The starting design was a 71-residue helical minibinder that rested its second and third helices against the target, a response regulatory domain-containing protein from the Bacteroidota/Chlorobiota group.

Target sequence: MKKLLIVDDEKDYLNSLVVSLRKKFDITFATNYSSALGELQKGVDIALIDIRLVKNDEKNIDGLKILEWIKMNKPEISAFIMSSYTEFSYAEHALNLGAKHFFKKPIDIISLTAILQEKG

Starting design: MSEDEKLAEELAEEVEEAAEAIAEEYGEGGQEAMWELLKKLYGKLLARINKKIARKIMARIWDKFFELAEQ

The two are predicted to dock like this:
Amino acid sequence: MKKLLIVDDEKDYLNSLVVSLRKKFDITFATNYSSALGELQKGVDIALIDIRLVKNDEKNIDGLKILEWIKMNKPEISAFIMSSYTEFSYAEHALNLGAKHFFKKPIDIISLTAILQEKG
Amino acid sequence: MSEDEKLAEELAEEVEEAAEAIAEEYGEGGQEAMWELLKKLYGKLLARINKKIARKIMARIWDKFFELAEQ
């Protein structure tokens, strides 16, 4: 099974993704920028990363900083972005930083699994 | 309006219609198609017109899709 890192500060949603995906992927997770980098350095095949990782901070883009780190340091990792916010500037940043896909939360689990298996 | 701006508006109108059709037929399920459209079209626009204009066109199309898909 491929190793999937899920990064999201919203613990209930993160747990729901872990439960839904653990039969298809070997899952590790993180809730913030620093712990996400720790998991990335251990080695993963796929990363699914929420853009905003600080609650109630509309300007937080730590997920895009993680995506940038992957591009610069471990570009072999298949990186995917998720977000509750769909403003084009987020999609543009994700595209320019090499994201394989941009998901609007809440994500349909069947579609998510299929896309991660196909493009991850 | 310049030739580049005129071409950009014509392309934007066609792509906006396509984005509307995807949203009407598939709703949020059309998101993969919109991501692929973003990748393809944005590159084409950047090759032909100013980045600021291309960004405005893409933002209009992208935001329109999500607006319609949530209905």

Every structure and binding outcome here came from prediction, not measurement.

On binder helix 2, Trp35 lay among the target's Ala94, Leu95, Lys100, His101 and Phe102. On helix 3, Trp62 met the target's Phe88, Ala91 and Phe102. Both tryptophans also hydrogen-bonded to the target backbone. Around them, salt bridges joined binder Glu32 and Glu36 to target Lys119, binder Arg55 to target Glu92, and binder Glu70 to target Lys104.

## Mutant 1: E32L, K39R, E70N

Taken as a whole, the E32L, K39R, E70N mutant was predicted to bind more tightly than the starting design. Leu32 gave up the salt bridge to target Lys119, but removed a likely repulsion from target Glu118 and added hydrophobic contact with target Ile115. Arg39 stayed on target Leu95, Asn70 lost the bridge to target Lys104, and binder Asp63 gained a hydrogen bond to the target's Phe88 backbone. No mutation could be credited individually, and all three were carried forward.

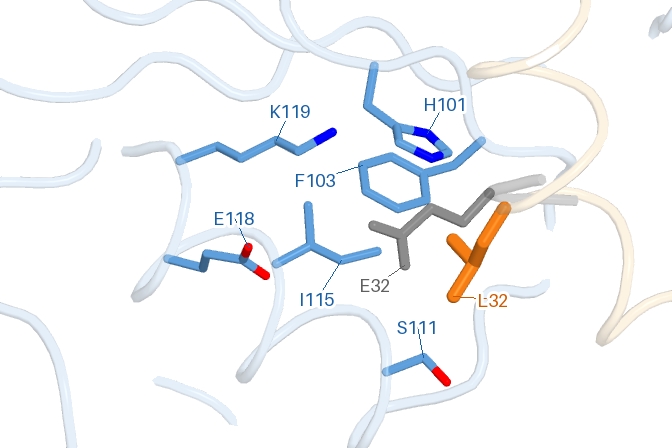
E32L beside target His101, Ile115, Glu118 and Lys119, with the old side chain gray, the new one orange and target residues blue. In every panel, a dashed line is a polar contact in that particular model; the text goes by what most predictions agree on, which may be fewer bonds.

## Mutant 2: M58L, W62V

In our computational screen, M58L with W62V was predicted to weaken binding greatly, and the binder could no longer be placed reliably. Both original helix 3 residues had touched target Phe88. Valine probably could not fill the space Trp62 left, and its side chain could not hydrogen-bond to the target's Thr86 backbone.

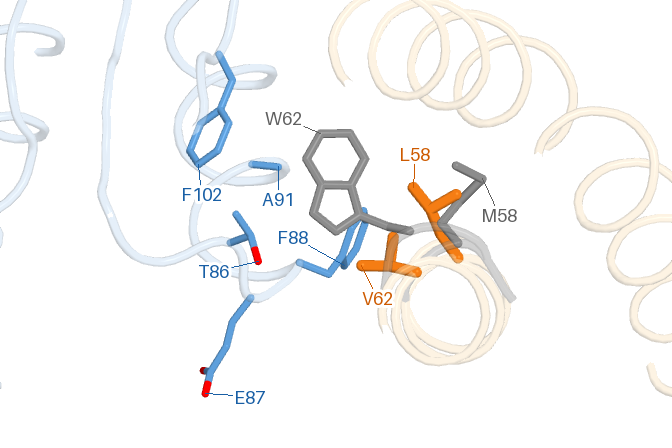
W62V and M58L laid onto the earlier pose, near target Thr86, Phe88, Ala91 and Phe102.

## Mutant 3: E28D, Q31H, K51W

For E28D, Q31H and K51W, the prediction was much weaker binding, with no dependable pose. On helix 2, Glu28 and Gln31 had lain against target Lys104, with Gln31 hydrogen-bonding to its backbone, while binder Lys51 had no steady partner. The shorter aspartate and stiffer histidine may have fitted poorly there, though the new tryptophan could also have contributed.

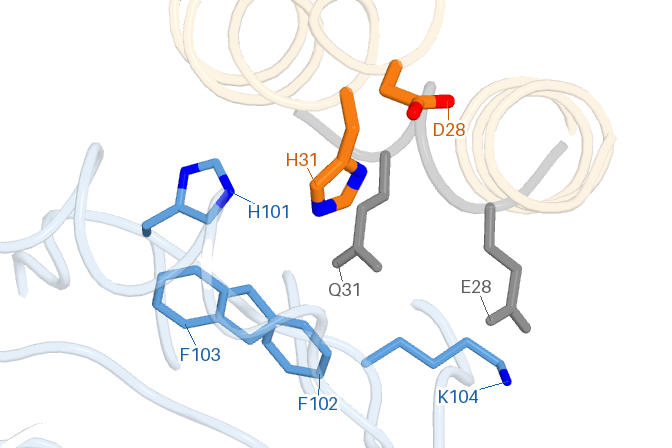
Q31H and E28D beside target His101, Phe102, Phe103 and Lys104.

## Mutant 4: L32P, M34I

As a pair, L32P and M34I were expected to bind less tightly than the best design so far. Pro32 kept contact with target Ile115 but exchanged target His101 for Lys119. Position 34 had no steady contact before or after. Binder Gln31 lost its hydrogen bond and binder Leu38 left target Phe88 and Ala91, suggesting that helix 2 sat less well, although Trp35 picked up target Ala94.

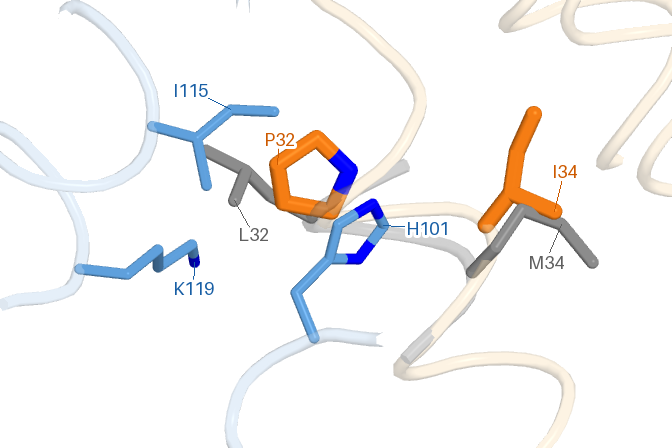
L32P and M34I near target His101, Ile115 and Lys119, with the old binder laid onto the new pose.

## Mutant 5: R39V, K52E, F66Q

The screen predicted that R39V, K52E and F66Q would weaken binding. Val39 only grazed target Leu95, where arginine had rested, and Gln66 kept target Thr86 but lost the ring's contact with target Lys104. Position 52 stayed off the interface. The thinner packing may have outweighed gains that included a hydrogen bond from Asn70 to target Lys104.

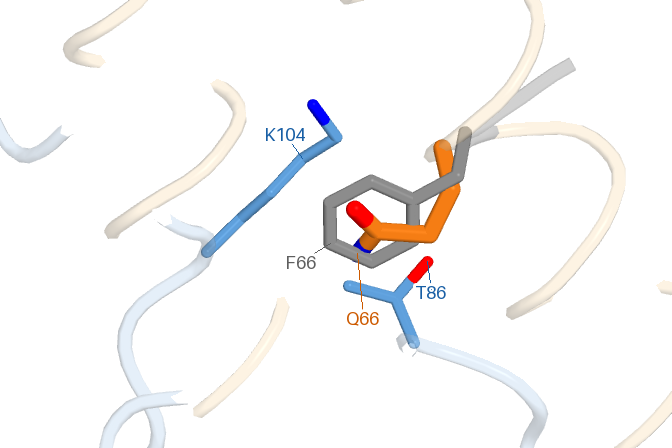
F66Q beside target Thr86 and Lys104.

## Mutant 6: A18K, L32P, F66W

With A18K, L32P and F66W, the computed result was much tighter binding, and all three were kept. Trp66 met target Thr86 and Lys104 as phenylalanine had, perhaps covering them better with its larger ring. Pro32 retained target Ile115 but lost His101, and Lys18 on binder helix 1 made no steady contact. Elsewhere, Tyr42 gained packing with target Leu95 and a hydrogen bond to target Asn96, Trp62 settled against target Thr86, and binder Leu38 lost its contacts. L32P had also appeared in the weaker mutant 4, so the accompanying mutations evidently mattered.

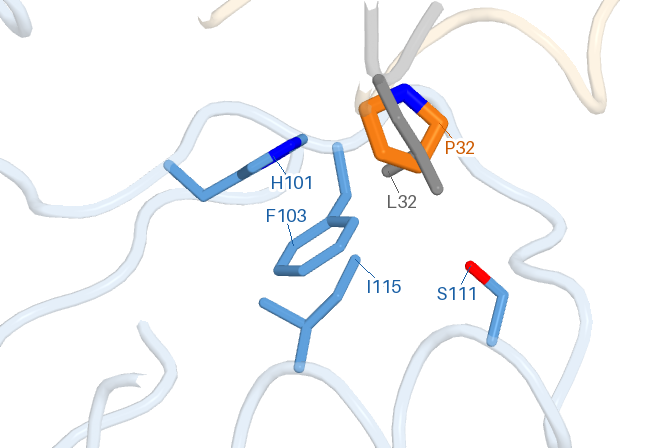
L32P beside target His101, Phe103, Ser111 and Ile115.

## Mutant 7: P32H, M58I, W62H

Taken together, P32H, M58I and W62H gave far weaker predicted binding than the best design so far, and the pose became uncertain. Pro32 had touched target Ile115, and Met58 and Trp62 had shared target Phe88. Histidine, smaller and more polar than tryptophan, probably covered that hydrophobic patch poorly, but as in mutant 2, position 62 did not change alone.

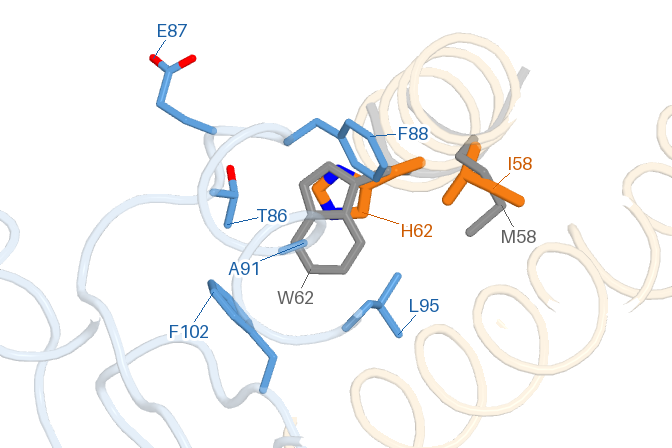
W62H and M58I laid onto the earlier pose, near target Thr86, Phe88, Ala91 and Phe102.

## Mutant 8: Q31A, Y42I, N70S

In the screen, Q31A, Y42I and N70S were predicted to weaken binding sharply, leaving no trustworthy pose. Alanine could not replace the hydrogen bond from Gln31 to the target's Lys104 backbone, nor isoleucine the one from Tyr42 to target Asn96. Those losses seemed likelier causes than replacing binder Asn70, which had no steady contact.

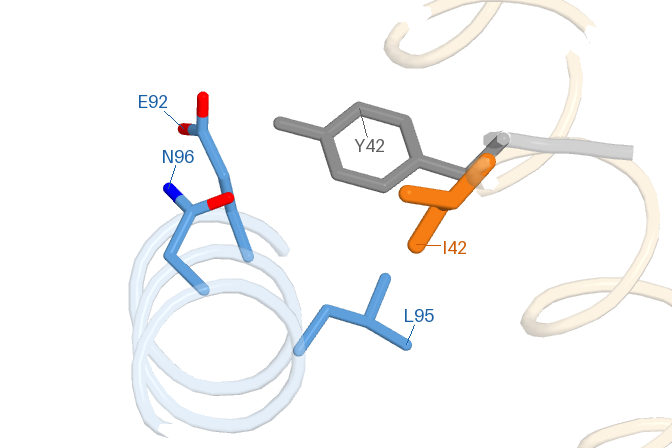
Y42I laid onto the earlier pose, near target Glu92, Leu95 and Asn96.

## Mutant 9: R55Q, M58W

The verdict on R55Q with M58W was much weaker predicted binding, without a reliable placement. Arg55 had lain against target Phe88 and formed a salt bridge with target Glu92, which neutral glutamine could not reproduce. Tryptophan in place of the flexible Met58 may also have crowded target Phe88.

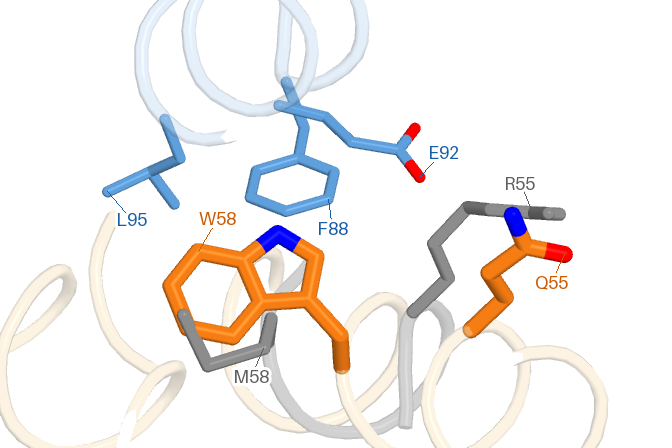
R55Q and M58W laid onto the earlier pose, near target Phe88, Glu92 and Leu95.

## Mutant 10: P32V, R39W

As modelled, the P32V, R39W mutant bound far less tightly than the best design so far. Val32 still touched target Ile115 and Trp39 still touched target Leu95, so the local contacts explained little. The damage may have been indirect, since Trp35 lost its hydrogen bond to the target's Lys100 backbone, Tyr42 lost its bond to target Asn96, and Glu28 no longer packed against target Lys104.

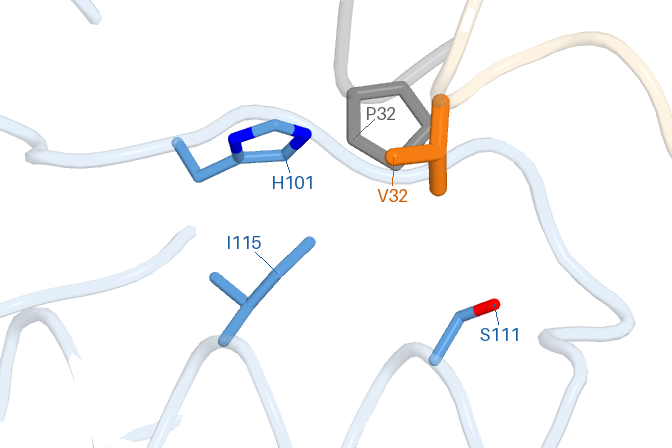
P32V beside target His101, Ser111 and Ile115.

## Mutant 11: Y42F, K51R

Our screen predicted a large loss of binding for Y42F with K51R, and gave no convincing pose. Phenylalanine lacked the hydroxyl that Tyr42 offered to target Asn96, suggesting that a polar tip mattered here. Lys51 had only brushed target Glu92 and Asn96, but an effect of arginine there could not be excluded.

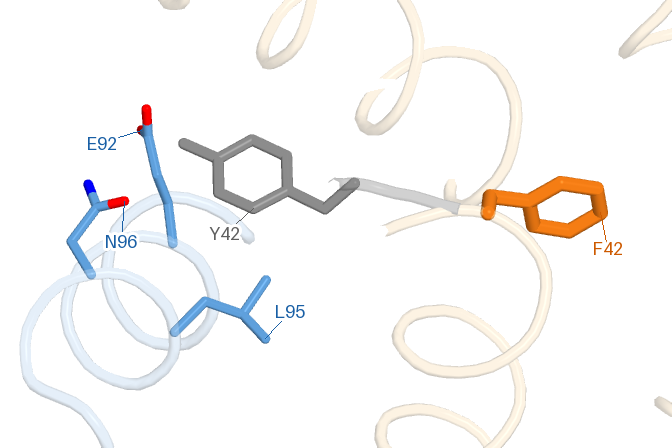
Y42F laid onto the earlier pose, near target Glu92, Leu95 and Asn96.

## Mutant 12: E28D, R55P, A59L

For E28D, R55P and A59L, it came down to much weaker predicted binding and an unresolved pose. Glu28 had formed a salt bridge with target Lys104, and Arg55 another with target Glu92. Proline removed the positive charge and probably distorted helix 3, while leucine may have been too large where Ala59 had met target Phe88.

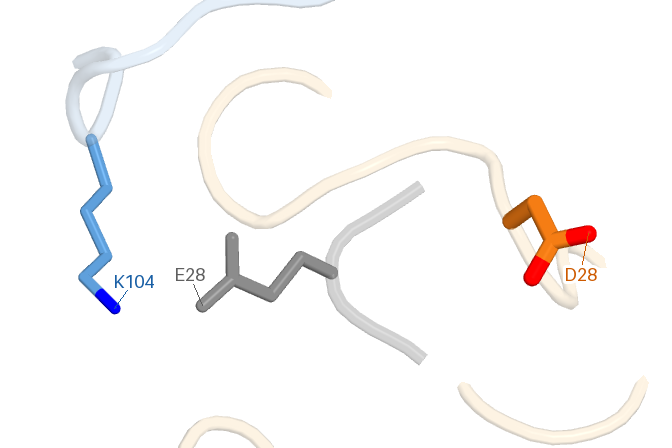
E28D laid onto the earlier pose, beside target Lys104.

## Mutant 13: W35L, K51Q, R55H

As a set, W35L, K51Q and R55H were expected to bind far less tightly than the best design so far, and no clear pose emerged. Trp35 had lain against target Leu95, His101 and Phe102 and hydrogen-bonded to the target's Lys100 backbone. Leucine offered less surface and no side-chain donor. R55H probably also cost the bridge to target Glu92, whereas binder Lys51 had been marginal.

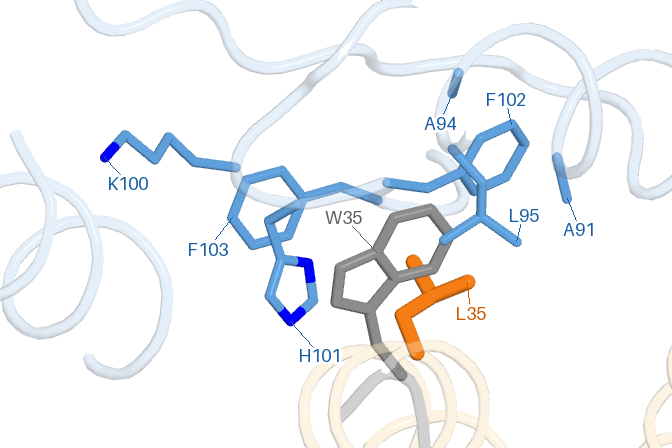
W35L laid onto the earlier pose, near target Leu95, Lys100, His101 and Phe102.

## Mutant 14: E13R, G29R

In our computational screen, E13R with G29R was predicted to strengthen binding, and both were carried forward. Where glycine had made no steady contact, Arg29 reached from helix 2 to form a salt bridge with Asp108 in a target loop. That was the likeliest explanation, although Arg13, off the interface on helix 1, also made the binder more positive. The gain came despite binder Arg39 now lying near the like charge of target Lys119.

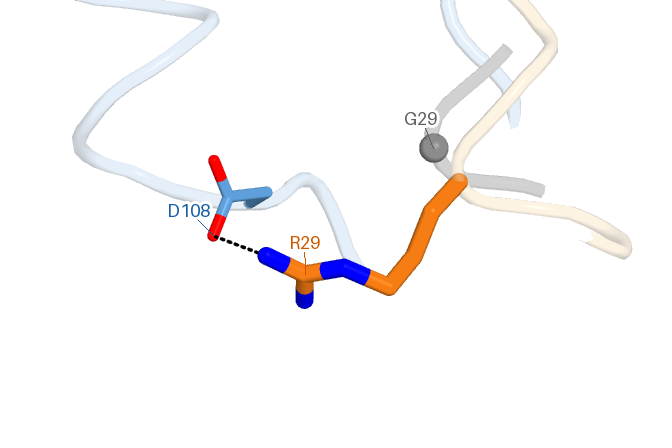
G29R beside target Asp108.

## Mutant 15: A21R, A59E

With A21R and A59E, predicted binding came out about the same, and neither was kept. Position 21 made no steady contact in either form. Glu59 lay against target Phe88 as alanine had, presumably through its methylene groups. Binder Arg39 was no longer close to target Lys119, with no evident net benefit.

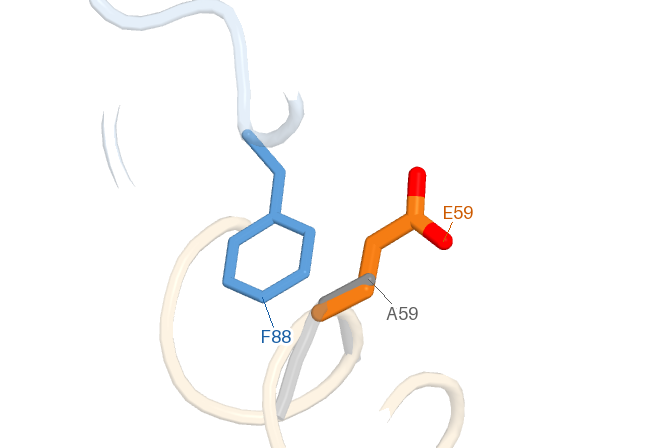
A59E beside target Phe88.

## Mutant 16: P32Y, L38I, W66F

Taken as a whole, the P32Y, L38I, W66F mutant was predicted to bind far less tightly than the best design so far. Tyr32 spread beyond target Ile115 to His101 and Lys119, Ile38 skimmed target Phe88 and Leu95, and Phe66 kept the tryptophan's partners. Although Tyr42 gained contacts with target Phe88 and Glu92, the bridges from Glu28 to target Lys104 and from Arg29 to target Asp108 disappeared. The bulky Tyr32 may have displaced that end of helix 2.

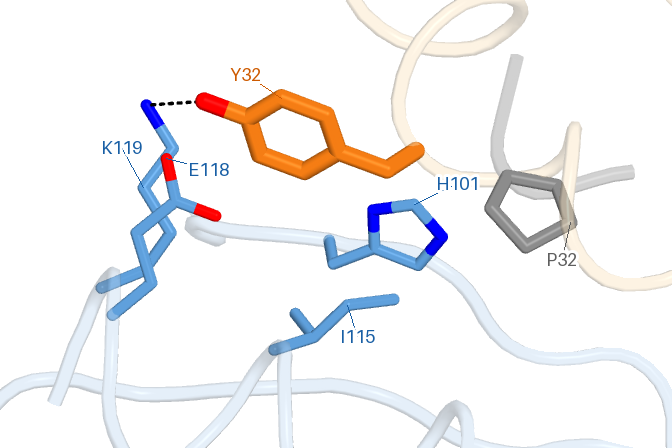
P32Y beside target His101, Ile115, Glu118 and Lys119.

## Mutant 17: P32Q, Y42R, R55M

The screen predicted that P32Q, Y42R and R55M would weaken binding greatly, and the binder shifted on the target. Gln32 left target Ile115, and Met55 lay on target Phe88 without the old bridge to target Glu92. Arg42 paired with that glutamate instead, leaving target Leu95 and Asn96. Binder Arg29 switched from target Asp108 to Glu118, and Glu28 lost target Lys104. The new pairings apparently did not repay the losses.

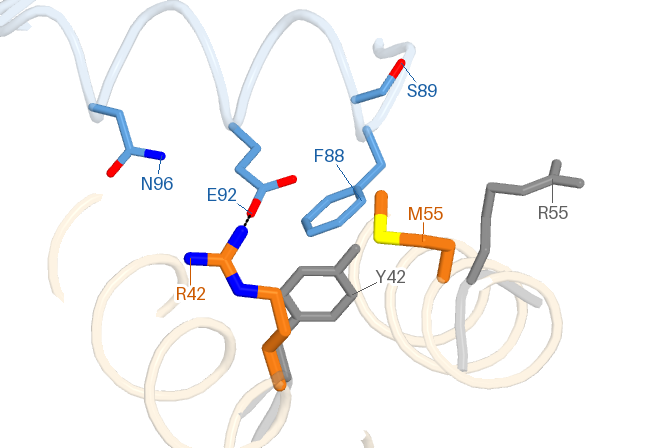
R55M and Y42R near target Phe88, Glu92 and Asn96, with the old binder laid onto the new pose.

## Mutant 18: Y42R, N70E

For Y42R with N70E, the upshot was roughly unchanged predicted binding, so neither was adopted. With binder Arg55 in place, Arg42 did what tyrosine had done, lying against target Leu95 and hydrogen-bonding to target Asn96. Glu70 restored a salt bridge to target Lys104, while binder Glu28 and Gln31 lost packing there and Leu38 regained target Phe88 and Leu95. The gains and losses may have cancelled.

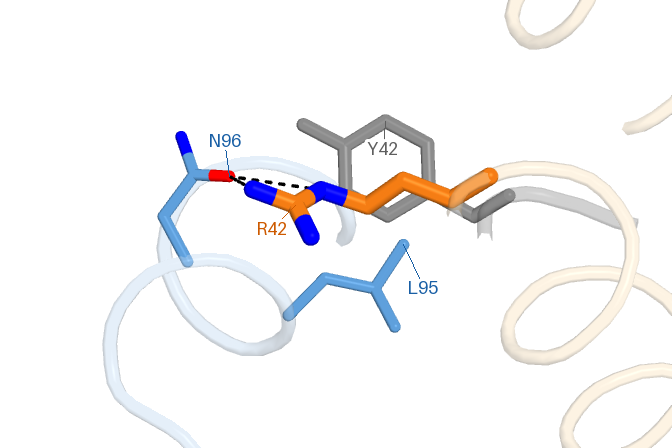
Y42R beside target Leu95 and Asn96.

## The best design and what the target favored

Mutant 14 was the best design overall, with a confidently modelled interface and far stronger predicted binding than the start. It carried E13R, A18K, G29R, E32P, K39R, F66W and E70N.

Final design: MSEDEKLAEELAREVEEKAEAIAEEYGERGQPAMWELLRKLYGKLLARINKKIARKIMARIWDKFWELANQ

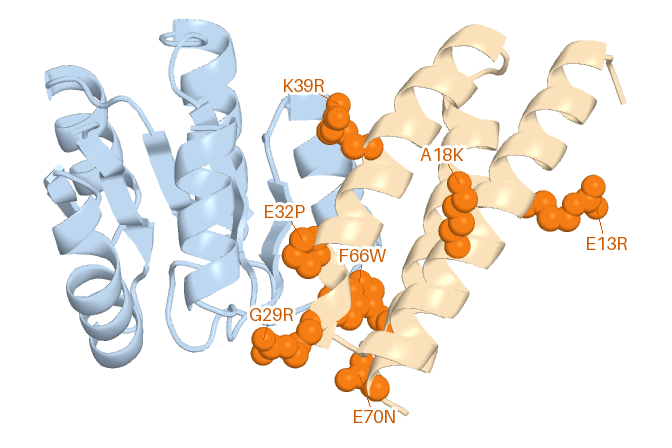
The final complex, with the target pale blue, the binder pale orange and side chains that differ from the start as orange spheres.

Mutations always came in groups, so individual roles remained inferences. The predictions favored tryptophans at binder positions 35 and 62, each covering hydrophobic surface around target Phe88, Leu95 or Phe102 while hydrogen-bonding to the backbone. They also favored methionine at 58 against target Phe88 and an aromatic at 66, tryptophan in the best design, over target Thr86 and Lys104. Position 42 suited a long side chain with a polar tip, tyrosine or arginine, that could span target Leu95 and reach Asn96.

At the rim, the predictions favored binder Gln31 on the target's Lys104 backbone and complementary charges, with binder Glu28, Arg29 and Arg55 facing target Lys104, Asp108 and Glu92 respectively. Binder Glu36 paired with target Lys119 but was never varied. The leading designs had leucine or proline at 32 against target Ile115, and arginine at 39 along target Leu95.

The predictions argued against shrinking either central tryptophan, replacing binder Gln31 or Arg55, removing the polar tip at 42, or placing aromatic rings at 32 or 39. Added contacts did not improve predicted binding when established salt bridges such as those of binder Glu28 and Arg29 were lost with them.